# Side-chain variants of a minibinder against putative regulatory protein H9672_10285

The target was the putative regulatory protein H9672_10285 from Bacillota, and the sequence used may represent a single domain.

Target sequence: MGKLINIGYGNVVHTEKVLAVVSPDSAPGKRLIQCARDEGRSIDATQGRRTKGIVIMDNGYVVLSALLPETIAGRFNGSENPDRAEKKEDGEDE

Starting minibinder, 83 residues: SEEEDERRLIIIIRPKLAVKLVRVLKRLFFRPYRRGRATIRMLEMLRAFLKKIAKQVPDPEVVREAEEVIEEADRKIEELKRQ

A model of the two together, with the target as the first chain:
Amino acid sequence: MGKLINIGYGNVVHTEKVLAVVSPDSAPGKRLIQCARDEGRSIDATQGRRTKGIVIMDNGYVVLSALLPETIAGRFNGSENPDRAEKKEDGEDE
Amino acid sequence: SEEEDERRLIIIIRPKLAVKLVRVLKRLFFRPYRRGRATIRMLEMLRAFLKKIAKQVPDPEVVREAEEVIEEADRKIEELKRQ
Repeated sequence: MGKLINIGYGNVVHTEKVLAVVSPDSAPGKRLIQCARDEGRSIDATQGRRTKGIVIMDNGYVVLSALLPETIAGRFNGSENPDRAEKKEDGEDE
Repeated sequence: SEEEDERRLIIIIRPKLAVKLVRVLKRLFFRPYRRGRATIRMLEMLRAFLKKIAKQVPDPEVVREAEEVIEEADRKIEELKRQ
């Protein structure tokens, strides 16, 4: 049974559908975004803000998020400590 | 140190599905229609991801799959350099 996690601006993904999270700031990460866009396999969940994290899905799509990779990854573990992780990012999610 | 730097490039959420992660990355980076130096750079970036995945998930099946794709990428890179 999967649950939904918020990856920014109310965009949600199922925890069971996510394989990995990547930073767009490295050369491999920049190329990943380019490759996904060229194939029509990117979903923009940034609301026009800067992309800070790339969520790789098990169906071959990537989701572009305005949250850092560590922030997104913490939400997969955040049910154990949701208050600490989510409070640090309430301002940007709004 | 170096292992921490590799984690910052990719954070694996579902390591039991790392073979699938390798296959998704191969599909995204491996373009049968593309030629030239842009394709070489894309294949080099694919190799970088796969090396990090094999280090983070040293399961023999994951390592074997990653190495197989790296070998495919290397063969394609060599082929493209001859053109």

The site combined target strand residues L19 to V22 and I56 with two helical surfaces, one running from A27 to E39 and the other comprising P69, E70, A73 and F76. The binder paired its first strand with the target backbone at V21 and laid its second and third helices across the neighboring side chains.

All structures and effects on binding were computed, and none was tested experimentally. Each step was compared with the running best, initially the starting design. Edits always refer to binder residues.

## 1. F29Y

F29Y, in helix 2, was predicted to be deleterious and was not kept. Phenylalanine had rested against target R31, L32 and C35. Tyrosine retained the first two and hydrogen-bonded to the backbone of target P28, but both it and binder M42 lost contact with C35. Binder R14 gained a bond to the target E16 backbone. The added hydroxyl may have disturbed a close nonpolar fit that the new bonds could not replace.

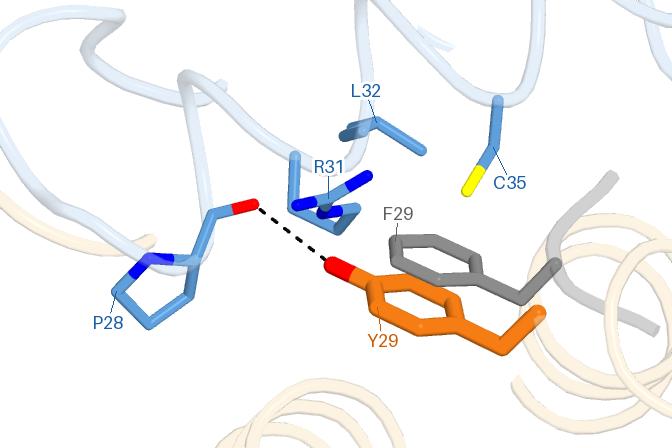
F29Y beside target P28, R31, L32 and C35, with the old side chain in gray, the new one in orange and target residues in blue. Dashes in these pictures mark polar contacts in a single prediction; the description keeps to bonds found in a majority of the models.

## 2. R34D

The charge reversal R34D was predicted to be neutral, leaving the running best unchanged. Neither residue made a lasting target contact from this loop position, which probably explained the tolerance. A salt bridge appeared between binder R31 and target D38 without evident benefit.

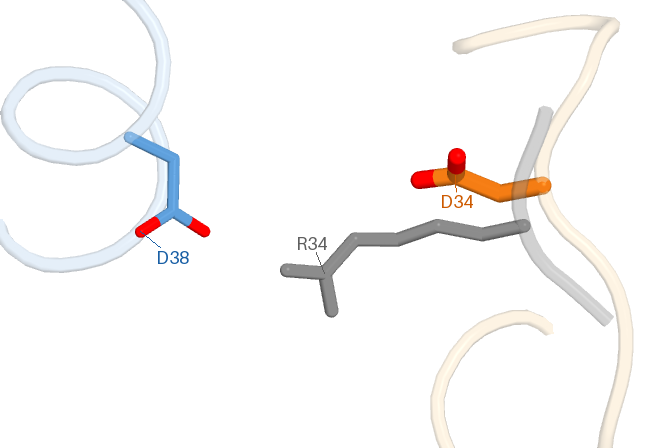
R34D shown with target D38.

## 3. R41M

A neutral effect was predicted for R41M in helix 3, and the edit was set aside. The binder's arginine had lain against target R31, bringing two positive charges together. Methionine removed that pairing but only grazed R31, so reduced repulsion may have been offset by poorer packing. Binder R14 also gained a hydrogen bond to the target E16 backbone.

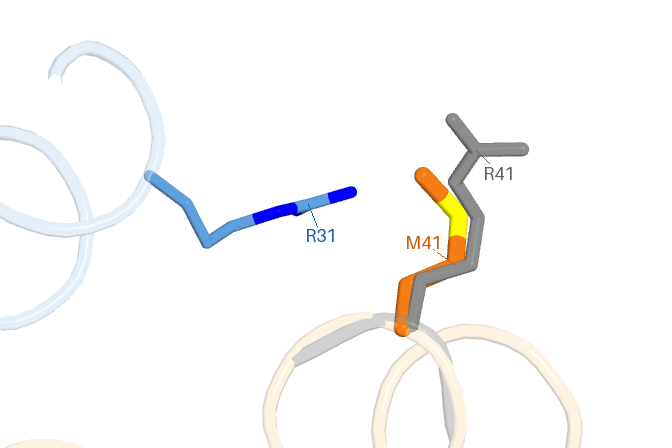
R41M shown with target R31.

## 4. V24A

V24A, in helix 2, was predicted to be neutral and was not carried forward. Valine had covered target G60, whereas the smaller alanine made only marginal contact with target L19 and I56. Elsewhere, binder R35 formed a salt bridge with target E39, and binder R31 approached the like-charged target R41. The contact with G60 appeared dispensable.

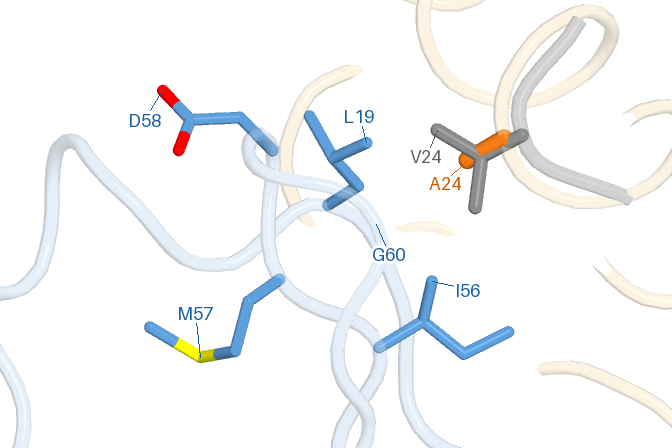
V24A with target L19, I56, M57, D58 and G60.

## 5. K20I

For K20I, also in helix 2, the prediction was neutral, and lysine stayed. Its long side chain had lain along target L19 and D58, which the shorter, branched isoleucine scarcely reached. Two new hydrogen bonds to the target backbone, from binder L9 to S23 and from binder R14 to E16, may have compensated.

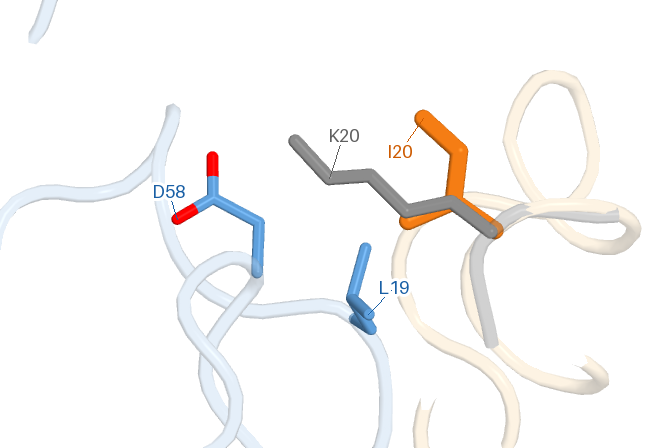
K20I beside target L19 and D58.

## 6. M45L

M45L was predicted to be neutral, so the starting design remained the running best. Both side chains extended from helix 3 to target A27, P28 and R31, as might be expected of nonpolar residues of similar size. Binder L9 gained a backbone hydrogen bond with target S23.

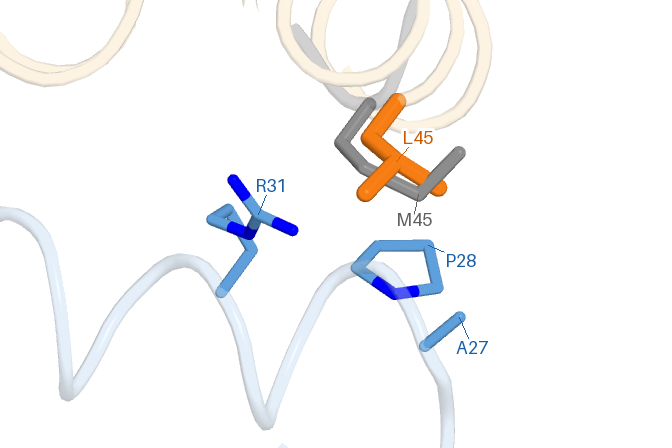
M45L with target A27, P28 and R31.

## 7. M42T

M42T, in helix 3, was predicted to be beneficial and became part of the running best. Methionine had contacted target C35. Threonine instead sat against target R31 and hydrogen-bonded to it, suggesting that a short hydroxyl-bearing side chain suited the polar arginine. The backbone bond between binder L9 and target S23 also formed, but it had accompanied neutral edits in steps 5 and 6, making the R31 interaction the likelier explanation.

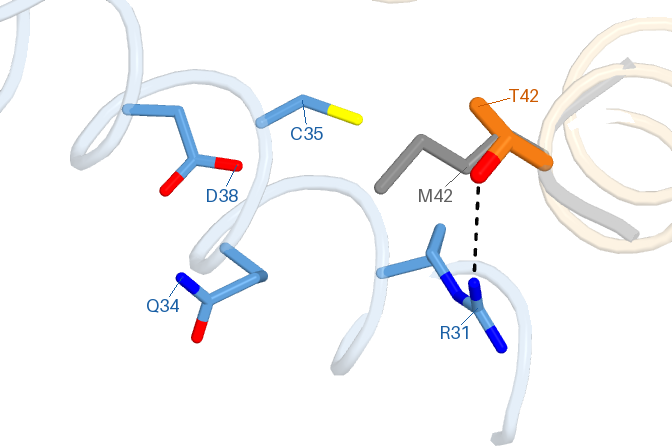
M42T with target R31, Q34, C35 and D38.

## 8. I11M

Added to the design carrying M42T, I11M was predicted to be neutral and was not retained. Methionine preserved this strand residue's backbone hydrogen bond with target V21 and its contacts with target P69 and E70. Contact with target A73 disappeared, as did the bond between binder L9 and target S23. The surviving strand pairing may have mattered more than the side chain's exact shape.

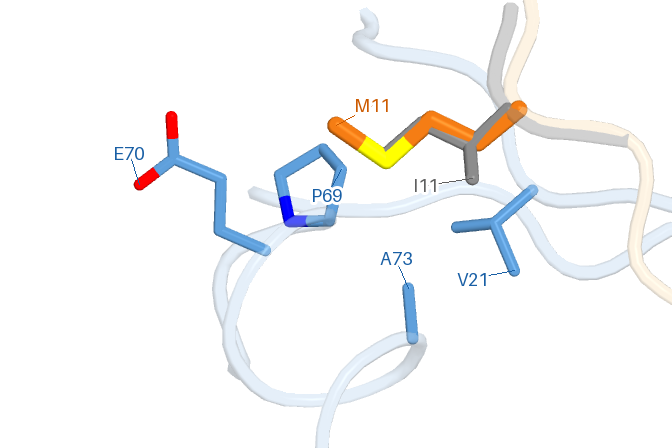
I11M beside target V21, P69, E70 and A73.

## 9. L25F

The helix 2 edit L25F was predicted to be neutral, and the running best stood. Leucine had only skimmed target L32 and I56, while the larger ring settled against both. Binder R35 also gained a salt bridge with target E39. The contacts did not explain why these additions brought no advantage.

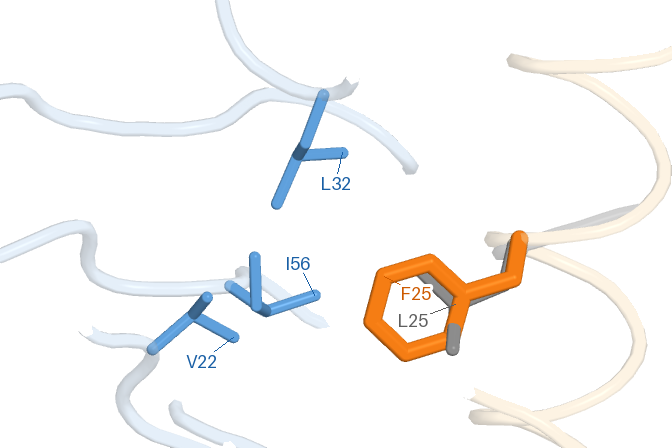
L25F with target V22, L32 and I56.

## 10. F29L

F29L had a deleterious predicted effect and was discarded. Leucine maintained contact from helix 2 with target L32 and C35 but lost the ring's contact with target R31. Binder L25 and L28 both gained contact with L32, without making up the difference. Hydrophobicity alone therefore seemed insufficient here, perhaps because a broad, flat ring was needed to span this part of the target helix.

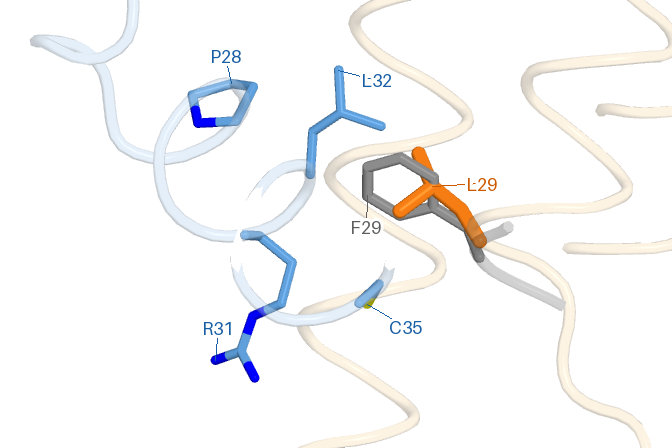
F29L beside target P28, R31, L32 and C35.

## 11. L9V

L9V, in the loop before the first strand, was predicted to be neutral and was not adopted. Like leucine, valine touched target P28 and formed a backbone hydrogen bond with target S23, so the shorter side chain apparently sufficed. Binder R41 came into contact with target R31.

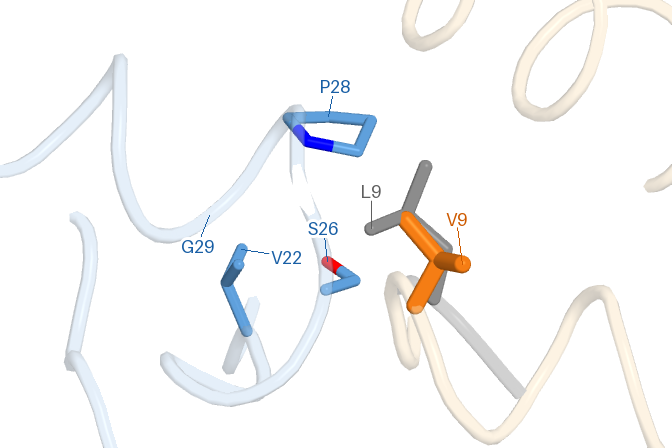
L9V with target V22, S26, P28 and G29.

## 12. M45E

Introducing a negative charge into helix 3 with M45E was predicted to be neutral, and methionine was kept. Glutamate preserved the contacts with target A27, P28 and R31, but no salt bridge to the arginine emerged. Together with step 6, this suggested that the position offered a packing surface that several chemistries could supply.

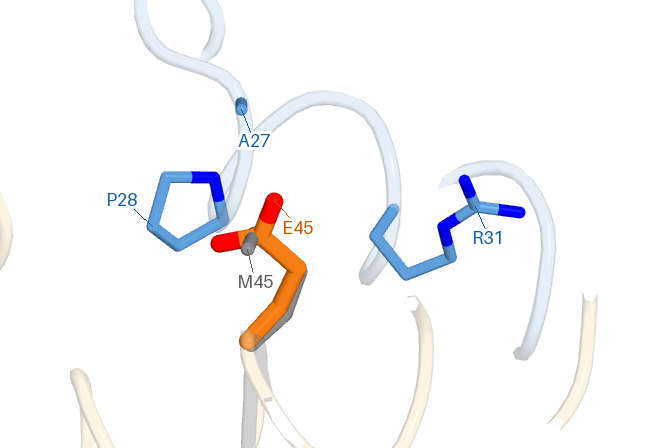
M45E beside target A27, P28 and R31.

## 13. R14H

The loop edit R14H was predicted to be neutral and was not carried forward. Arginine had contacted target E16 and V18, hydrogen-bonded to the E16 backbone and paired its own backbone with that of target L19. Histidine replaced these interactions with a hydrogen bond to the target T15 backbone. The contacts left it unclear why so much could be lost without penalty.

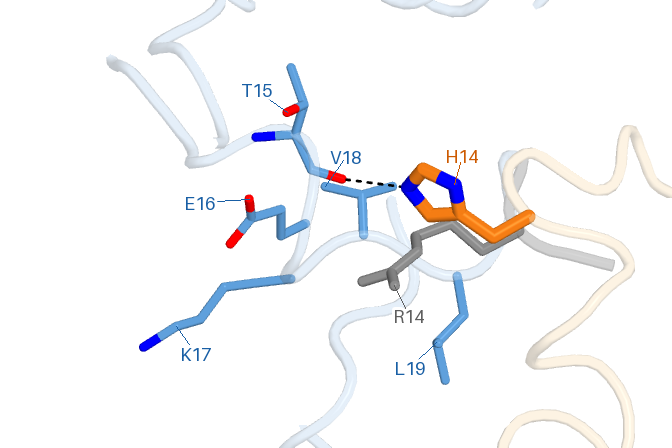
R14H with target T15, E16, K17, V18 and L19.

## 14. R27K

A neutral outcome was predicted for R27K in helix 2, leaving the running best as it was. The binder's arginine had stood near the like-charged target R41. Lysine no longer did so and brushed target E39 without forming a salt bridge. Any repulsion relieved was probably small.

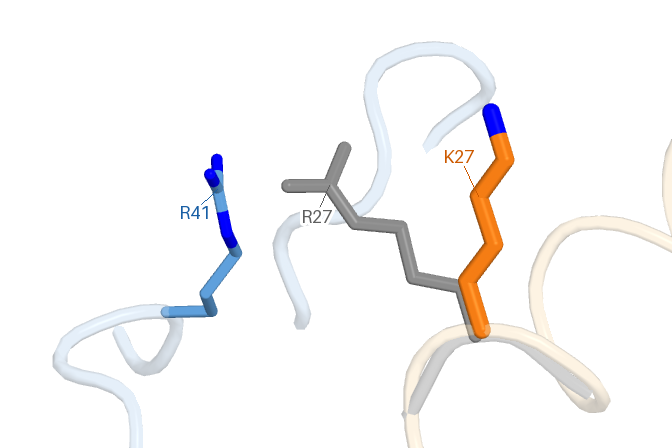
R27K shown with target R41.

## 15. F29E

F29E was predicted to be strongly deleterious and was rejected. Of the ring's contacts with target R31, L32 and C35, only a faint touch on C35 remained, and glutamate formed no salt bridge with R31. Binder K20 gained contact with target L19. The large penalty plausibly reflected both lost packing and the cost of placing a carboxylate beside a largely nonpolar patch.

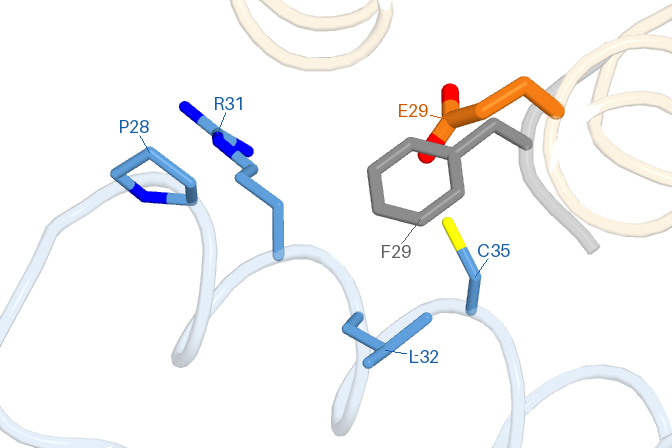
F29E with target P28, R31, L32 and C35.

## 16. I10K

I10K, just before the first strand, was predicted to be beneficial and joined M42T in the running best. Isoleucine had rested on target A20 and V22. Lysine instead lay against target S23, formed a backbone hydrogen bond with it and made a salt bridge with target E70.

Neighboring residues changed partners too. Binder L9 gave up its bond with S23, while binder I11 took over the contacts with A20 and V22 and lost its bond with target V21 and its contact with target P69. Binder D5 gained contact with target P28. This pattern suggested that the strand had slipped by one residue, pairing opposite charges while keeping the nonpolar surface covered. The benefit could not be assigned to the salt bridge alone.

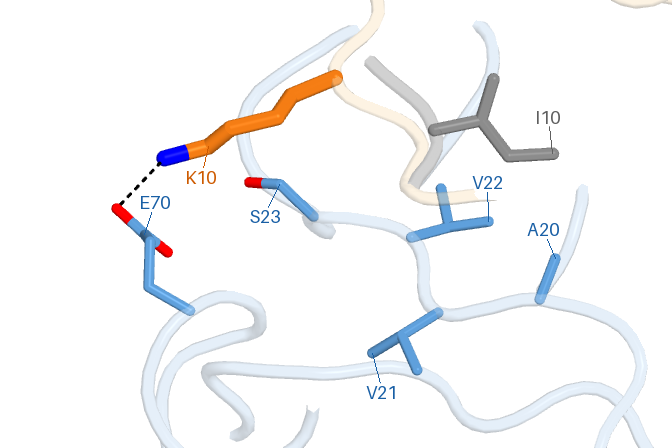
I10K with target A20, V21, V22, S23 and E70.

## 17. R8N

R8N, in helix 1, was predicted to be neutral and was not kept. Although arginine had formed a salt bridge with target E70 in the starting design, in the running best it only grazed target D25 and S26. Asparagine made similarly slight contact with S26, consistent with a position that had become peripheral.

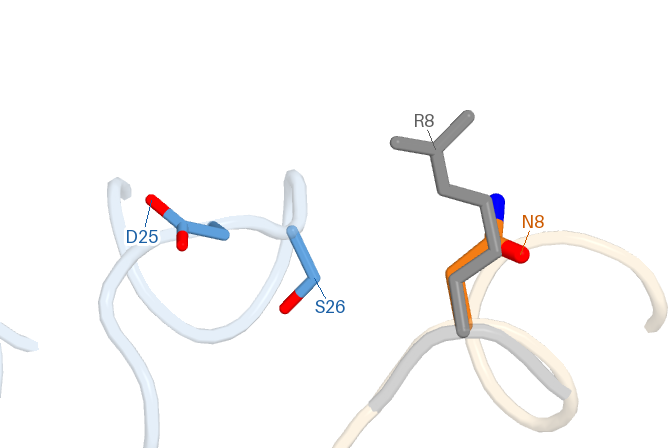
R8N beside target D25 and S26.

## 18. I12V

Shortening a strand side chain with I12V was predicted to be neutral, and isoleucine stayed. In the running best, I12 supplied the backbone hydrogen bond with target V21 and contacted target P69 and A73. Valine lost only the P69 contact, suggesting that either β-branched residue could support the pairing.

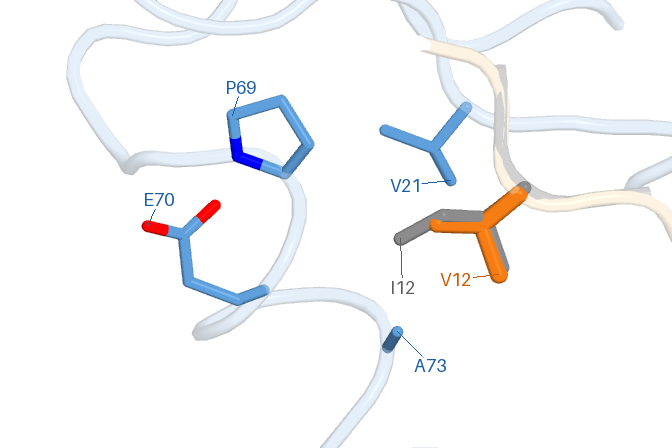
I12V with target V21, P69, E70 and A73.

## Final design and predicted preferences

The best design overall carried M42T and I10K. It was predicted to be far better than the starting design, and its interface was modeled with confidence.

Final sequence: SEEEDERRLKIIIRPKLAVKLVRVLKRLFFRPYRRGRATIRTLEMLRAFLKKIAKQVPDPEVVREAEEVIEEADRKIEELKRQ

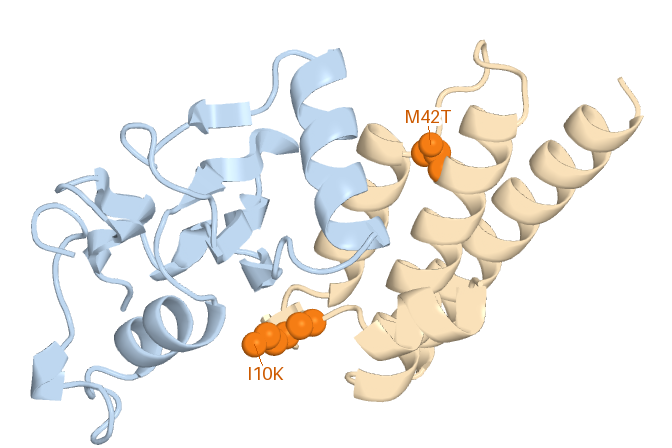
The final complex, with the target in pale blue, the binder in pale orange and the side chains changed by I10K and M42T as orange spheres.

The predictions favored a binder that paired its backbone with target L19, V21 and S23, through binder positions 14, 12 and 10 respectively, and covered the adjacent surface with nonpolar side chains. Binder I11, L17 and L21 covered the target strand, I12 reached target P69 and A73, and F49 spanned target V22, P28 and L32. Positions 17, 21 and 49 were never varied, so their roles rested on modeled contacts alone.

The clearest predicted preference was for phenylalanine at binder position 29, against target R31, L32 and C35. Tyrosine, leucine and especially glutamate were the substitutions to avoid there. Polar residues were favored at two positions where they found specific partners: threonine at 42, bonded to target R31, and lysine at 10, paired with target E70.

Binder position 45 accepted methionine, leucine or glutamate, and the other edited positions tolerated the one alternative tried at each. Neither extra bulk at position 25 nor relief of like-charge pairings at positions 27 and 41 was enough to improve predicted binding.